# Nanobody substitutions against a bacterial ASCH domain protein

A tryptophan in a short helix was the most distinctive residue of this site on a bacterial ASCH domain-containing protein, where it sat among prolines, alanines, leucines and acidic side chains. All structures and binding effects described here came from computation, and only experiments could confirm them.

Target sequence: MDHGPDAMIALSIRQPYIELILRGIKKIEYRTRPTRRRERVYLYASTILADDPQSWAHLGLDPDELTRGRLVGTVEIVDCTGAPGDYQWRLARPERLAQPIRPLKRPQPMFFYPF

Starting nanobody: EVQLVESGGGLVQPGGSLRLSCAASGRAFSSFFMAWFRQAPGQEREFVAGIFRKSGFTLYADSVRGRFTNSRDNSKNTLYLQMNSLRAEDTAVYYCAALKNGRFGPTGFAESDFYWGQGTLVTVSS

This is the structural model for those sequences.
């Protein structure tokens, strides 16, 4: 709506966190900044991997088995709680795209319009 | 089956460096997720660093990230741990480990999921 009738913003997240979101395992995205967005967003899998041993062990996949550099799904941001430097963005209703989509615009570290 | 033999442990001053090696024999080394664990006296065995077999992506425990470097040389069937800026809390027996089934179990770092070496002692003391 804000960037055209069908514009949907993308949220950039590192693997394995996106796969954990898509599986419904991860429901909280931890950020240093708050968001006022309460809408469905694309999930963009960052080309940078998270160095988080517990999350990789929980998933049980090699990074080469996961998609990066593409839009891979959507999720709804439904709440944001916390304090300066430590916010929890609550996510709901993840949906995997049938096929990963290459963004047409340059990805940004947090939010960007992919089309 | 794989046999793992660690070496390179010893006594070192705080701020110093050591390089550990783990020689593997038996089953093909390149087919394993390889890891280092350590156990201090009176403590449970803890994960230190791991390296994936395909991607070569390396994971580190928070306590060692930036100070330790994990690497593998498949041509020599050897896993390495370069330990820099050593601290007294790094004192432990260090174990080389190979993941038995090529994947983590449901709980991740269970000891029964790995083949283990005998360990090599690292003492950091002034």
């Amino acid at each position: 709506m804000d960037h055209g009738p069908d514009a949907m913003i993308a949220l950039s997240i590192r693997q394995p966190y996106i796969e954990l979101i898509l599986r419904g395992i991860k429901k909280i995205e931890y950020r240093t900044r708050p968001t006022r967005r309460r809408e469905r967003v694309y999930l963009y899998a960052s080309t940078i991997l998270a160095d988080d041993p517990q999350s990789w062990a929980h998933l049980g996949l090699d990074p080469d088995e996961l998609t990066r550099g593409r839009l891979v799904g959507t999720v709804e941001i439904v709440d944001c709680t916390g304090a300066p430097g430590d916010y929890q963005w609550r996510l709901a209703r993840p949906e995997r795209l049938a096929q990963p989509i290459r963004p047409l615009k340059r990805p940004q570290p947090m939010f960007f319009y992919p089309f | 089956e794989v046999q793992l033999v660690e070496s390179g442990g010893g006594l070192v001053q705080p701020g110093g460096s050591l390089r550990l090696s783990c020689a593997a024999s038996g089953r093909a080394f390149s087919s394993f997720f390889m890891a280092w664990f350590r156990q201090a006296p009176g403590q449970e065995r803890e994960f230190v660093a791991g390296i994936f077999r395909k991607s070569g992506f390396t994971l580190y425990a928070d306590s060692v990230r930036g100070r330790f470097t994990n690497s593998r040389d498949n041509s020599k069937n050897t896993l390495y741990l370069q330990m820099n800026s050593l601290r007294a809390e790094d004192t432990a027996v260090y174990y080389c480990a190979a993941l038995k089934n090529g994947r983590f179990g449901p709980t991740g770092f269970a000891e029964s999921d790995f083949y283990w070496g005998q360990g090599t002692l690292v003492t950091v003391s002034s």

Residues were numbered sequentially along each chain, not by an antibody scheme. In the starting model, the target's W56 was surrounded by the binder's F52, F57 and L59 from CDR2 and F104 from CDR3. Binder F47 and F109 lay against target P53, while framework residues Y60 and R65 hydrogen-bonded to target D51. Each candidate was built on and compared with the current lead, initially this starting nanobody.

## 1. F57→Y

F57→Y in CDR2 sent computed binding sharply down. The phenylalanine had rested against target L49, A50, D51, W56 and P63, whereas the tyrosine variant could not be placed reliably. The added hydroxyl may have been costly to bury on this largely nonpolar patch.

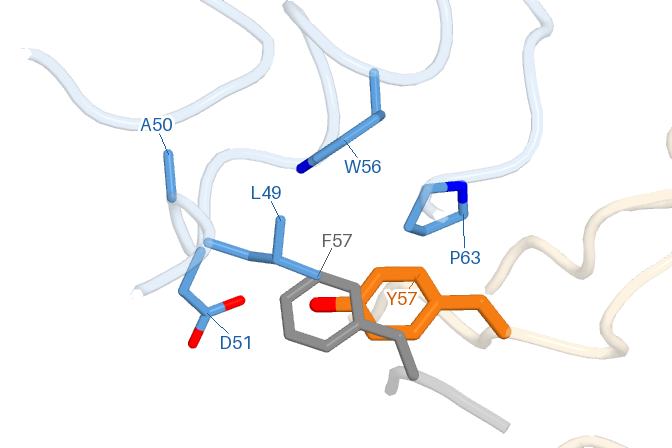
F57→Y, with the old side chain in gray, the new one in orange, and target L49, A50, D51, W56 and P63 in blue. Only one of the repeated predictions is pictured each time, with dashes for its possible hydrogen bonds; the text follows the consensus of the predictions, so the two can differ.

## 2. F109→V

The CDR3 substitution F109→V was predicted to impair binding. F109 had covered P53, Q54 and A57 on the target helix, and no dependable arrangement emerged with valine. This shorter, branched side chain probably could not span the same surface.

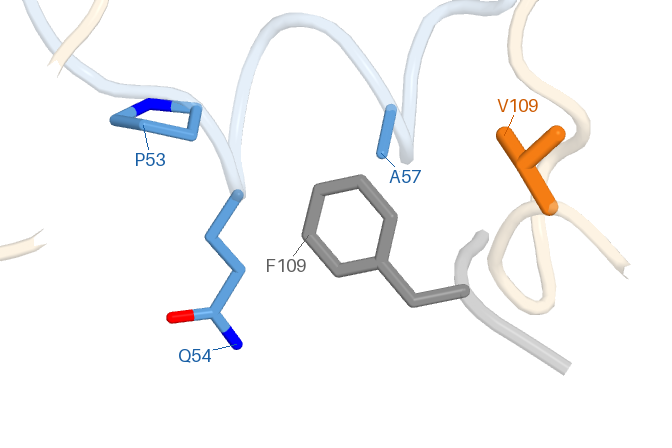
F109→V beside target P53, Q54 and A57.

## 3. F57→G

With F57→G, the nanobody was predicted to bind far more weakly. Glycine removed the ring that had reached target L49, W56 and P63, and the binding geometry became uncertain. Together with the tyrosine result, this suggested a preference for a large, fully nonpolar side chain.

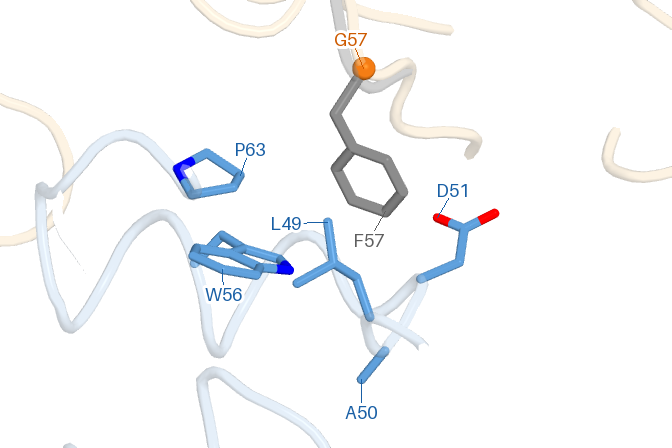
F57→G overlaid on the current lead's pose, with target L49, A50, D51, W56 and P63.

## 4. F52→M and F57→Y

Pairing F52→M with F57→Y in CDR2 greatly lowered computed binding. Binder F52 had contacted target W56, D62 and P63, but the new contacts could not be established. Because F57→Y had been damaging alone, methionine's share was unknown.

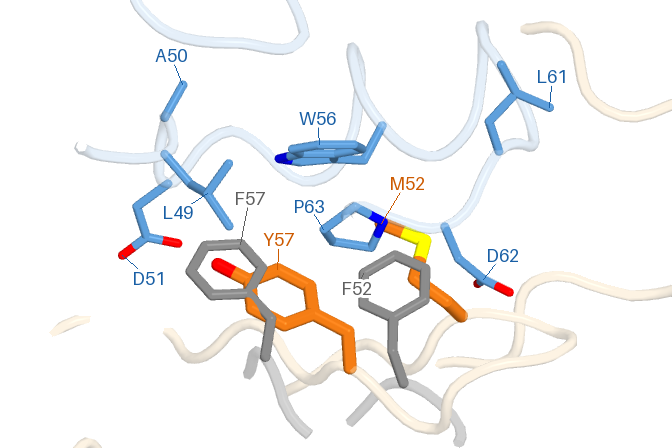
F52→M and F57→Y near target L49, D51, W56, D62 and P63.

## 5. F52→M and K54→H

Computed binding went down steeply with F52→M and K54→H, both in CDR2. K54 had only grazed target D62 and D64, and the candidate lacked a convincing placement. Losing the flat ring against target W56 or the positive charge near those aspartates could have contributed.

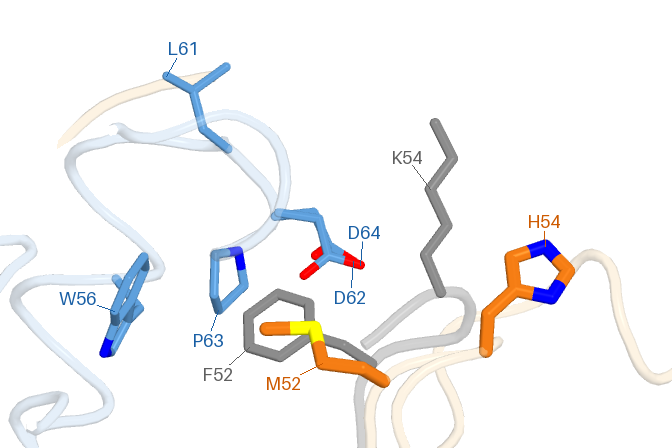
F52→M and K54→H overlaid on the current lead's pose, with target W56, L61, D62, P63 and D64.

## 6. R103→L and G108→K

A candidate carrying R103→L and G108→K in CDR3 was predicted to bind more weakly. R103 had made no lasting target contact, and G108 had just brushed target A57. The new complex was too uncertain to interpret, although lysine might have crowded the helix or either substitution might have reshaped the loop.

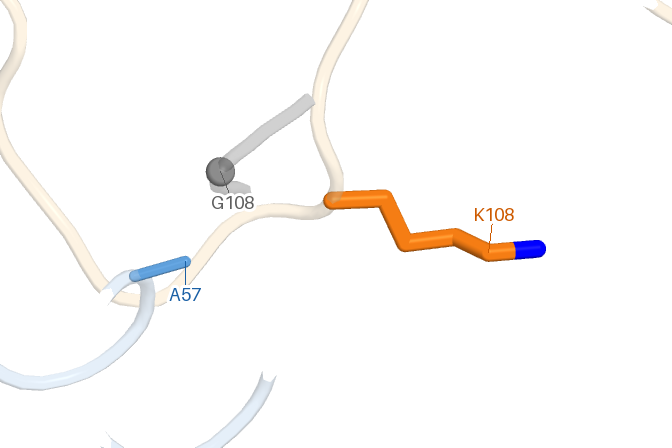
G108→K overlaid on the current lead's pose, next to target A57.

## 7. F52→L and R103→L

Together, F52→L and R103→L were predicted to impair binding severely. No trustworthy model showed what replaced the ring's contacts with target W56, D62 and P63. Leucine may have been a poor match for an aromatic surface, but neither substitution was tested alone.

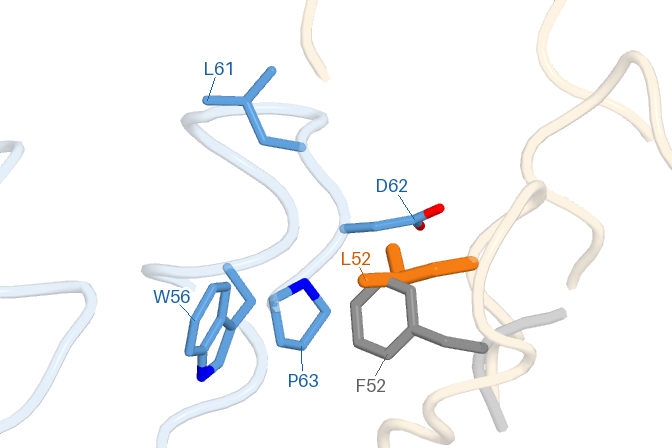
F52→L beside target W56, L61, D62 and P63.

## 8. A110→S

A110→S in CDR3 sent computed binding sharply up, and this candidate became the current lead. Neither alanine nor serine touched the target consistently. Elsewhere, the backbones of binder K54 and S55 gained hydrogen bonds to target D62, whose carboxylate is a good acceptor. Serine may have shifted how the loops settled, though its own contacts offered no explanation.

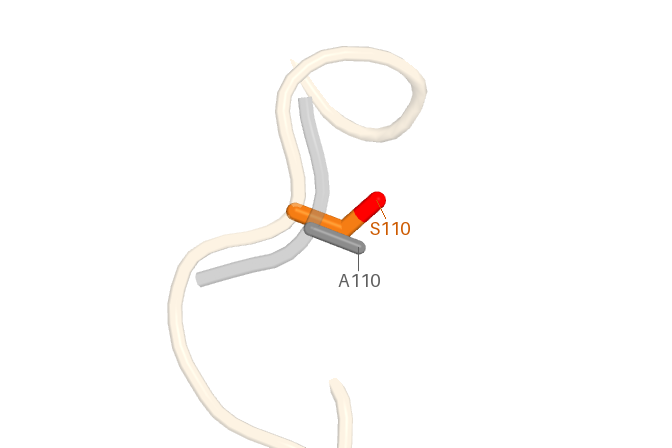
A110→S, with no target residue close enough to be drawn.

## 9. F32→Y

With F32→Y in CDR1, the nanobody was predicted to bind far more weakly than the current lead, which now carried S110. Neither ring engaged the target steadily, although binder F104 regained a contact with target W56 that the current lead had lost. These contacts did not account for the drop.

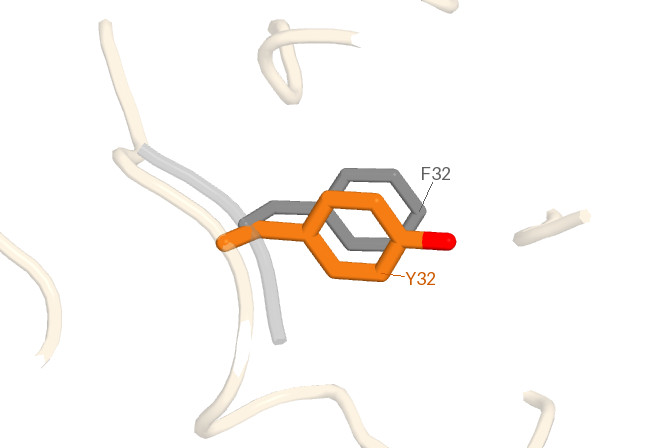
F32→Y, with no target residue near enough to show.

## 10. F32→Y and F104→A

Together, F32→Y and F104→A were predicted to improve binding, and both joined S110 in the current lead. Y32 still made no stable target contact. In CDR3, F104 had leaned on target A57, whereas A104 lay against target L61 and D62. Binder G105 and P106 gained backbone hydrogen bonding with the backbone of target G60, and P106 now covered A57.

The smaller side chain probably let the loop approach closely enough for main-chain pairing. Comparison with candidate 9 isolated F104→A as beneficial alongside Y32, but left open whether Y32 was needed.

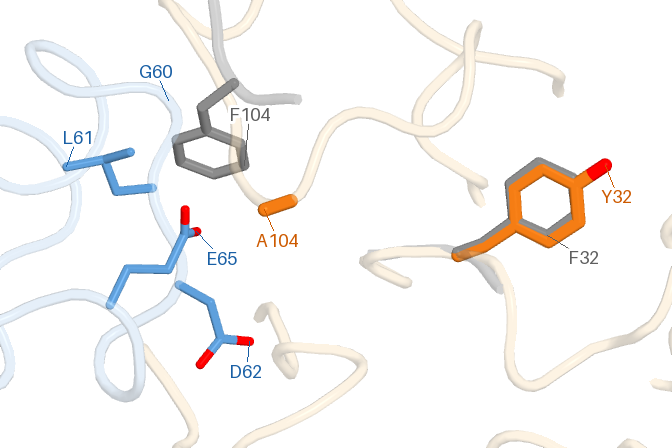
F104→A and F32→Y, with the old binder overlaid on the new pose beside target G60, L61, D62 and E65.

## 11. A104→L and G105→L

Computed binding fell far below the current lead's with A104→L and G105→L. Binder A104 had fitted against target L61 and D62, and G105 had bonded to the backbone of target G60. The candidate found no well-defined position, perhaps because the leucines obstructed that close approach.

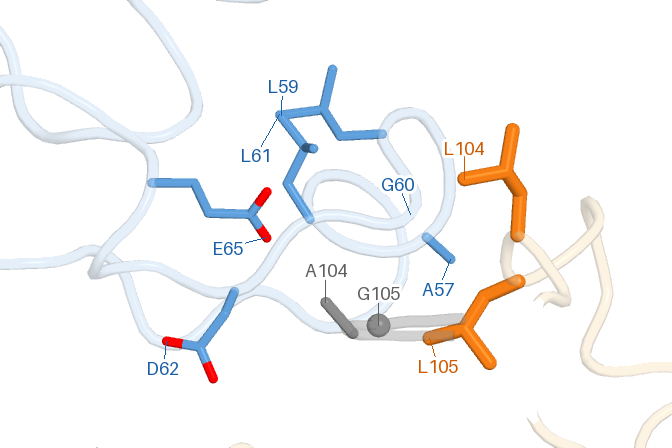
A104→L and G105→L overlaid on the current lead's pose, near target A57, G60, L61 and D62.

## 12. A104→R and G105→L

The combination of A104→R and G105→L was predicted to weaken binding greatly. Arginine could in principle pair with target D62, which alanine had touched, but no reliable structure supported this. Added bulk or the loss of glycine's backbone freedom may have disrupted the fit at target G60.

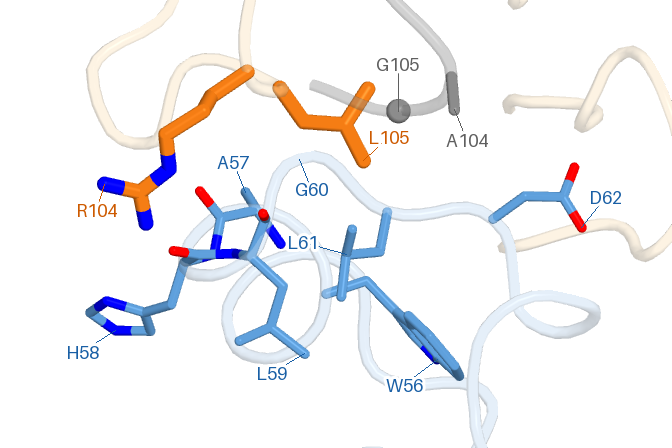
A104→R and G105→L overlaid on the current lead's pose, along target W56 through D62.

## 13. A104→T

On its own, A104→T drove computed binding steeply down. Alanine's methyl group had sat against target L61 and D62, while threonine's contacts remained unresolved. That such a modest, branched enlargement was so costly suggested little spare room, though its hydroxyl may also have mattered.

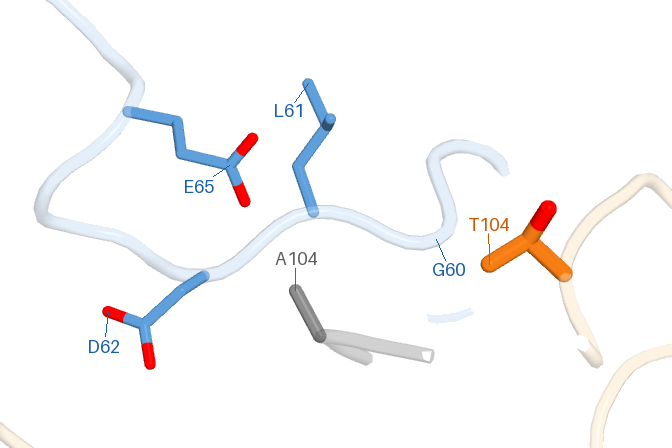
A104→T overlaid on the current lead's pose, with target G60, L61, D62 and E65.

## 14. S55→G and F109→L

Much weaker binding was predicted for S55→G with F109→L. In CDR2, S55 had hydrogen-bonded to target D62 and touched P63 and D64, while binder F109 had covered the helix around target P53. The candidate could not be positioned with confidence, and losing either the hydroxyl or the ring could have been responsible.

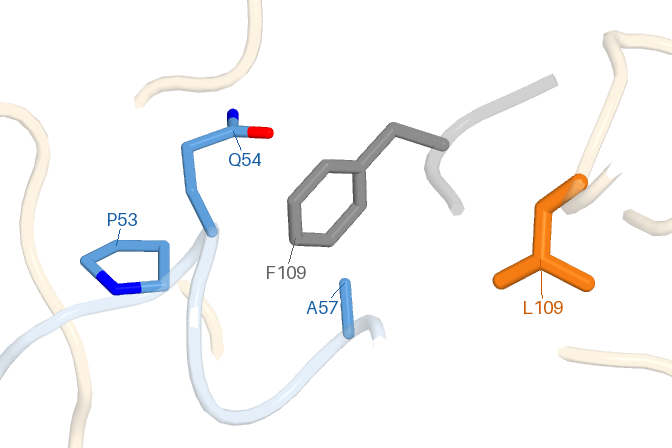
F109→L overlaid on the current lead's pose, with target P53, Q54 and A57.

## 15. F109→R

F109→R was predicted to impair binding heavily. The ring's contacts with target P53, Q54 and A57 gave way to an ill-defined interface. A flexible, charged side chain probably suited this uncharged helix face poorly, despite the acidic residues nearby.

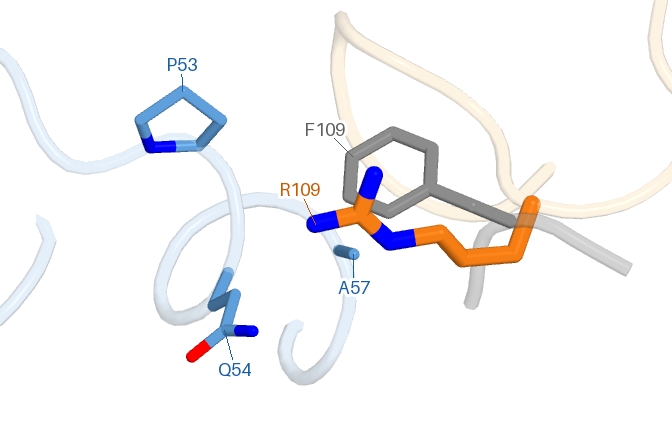
F109→R beside target P53, Q54 and A57.

## 16. F57→Y and A104→L

Combining F57→Y with A104→L brought a large fall in computed binding. Binder F57 had contacted target L49, A50, D51 and P63, and A104 had met target L61 and D62; neither replacement could be located reliably. Earlier candidates made both the hydroxyl and the added bulk plausible causes.

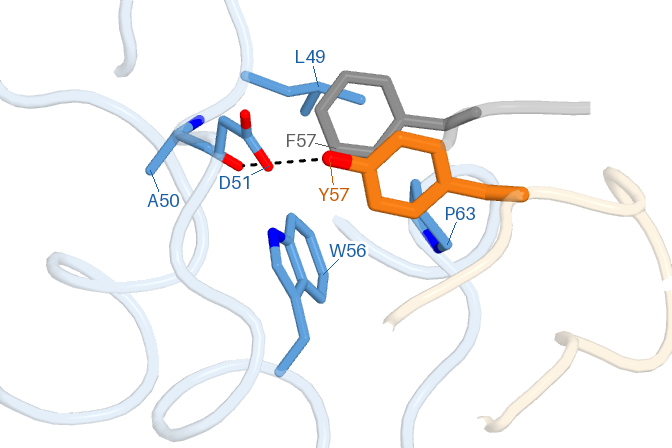
F57→Y beside target L49, A50, D51, W56 and P63.

## The resulting design and what the target wanted

Candidate 10 was the best overall, carrying F32→Y, F104→A and A110→S. Its interface was modelled with confidence, and it was predicted to bind far more tightly than the starting nanobody.

Final sequence: EVQLVESGGGLVQPGGSLRLSCAASGRAFSSYFMAWFRQAPGQEREFVAGIFRKSGFTLYADSVRGRFTNSRDNSKNTLYLQMNSLRAEDTAVYYCAALKNGRAGPTGFSESDFYWGQGTLVTVSS

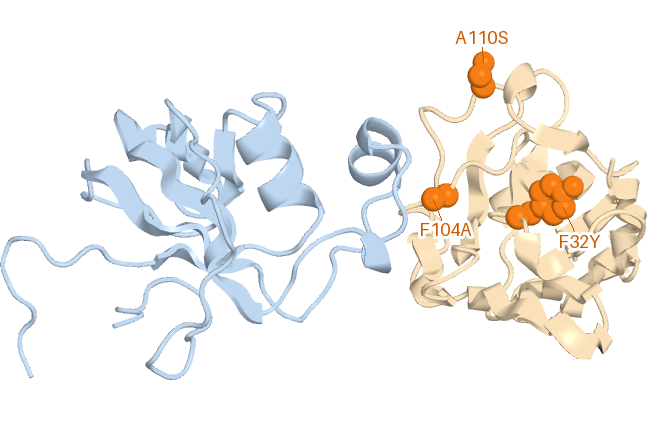
The whole final complex, with the target in pale blue, the binder in pale orange and the side chains changed by F32→Y, F104→A and A110→S as orange spheres.

The predictions favored phenylalanine at binder positions 52, 57 and 109, covering the target around W56, P63 and P53, although position 52 was never varied alone. Binder F47 and L59 added nonpolar contact, and Y60 and R65 held target D51, the arginine through a salt bridge; none of these was varied.

They also favored a compact CDR3 stretch, with A104, G105 and P106 bringing the binder's backbone against target G60, and serine at 110, which accompanied hydrogen bonding from binder K54 and S55 to target D62. Y32 was carried along without evidence of a benefit of its own. The choices to avoid, on these predictions, were tyrosine or glycine at binder position 57, smaller or charged side chains at 109, and residues larger than alanine at 104, with or without added bulk at 105.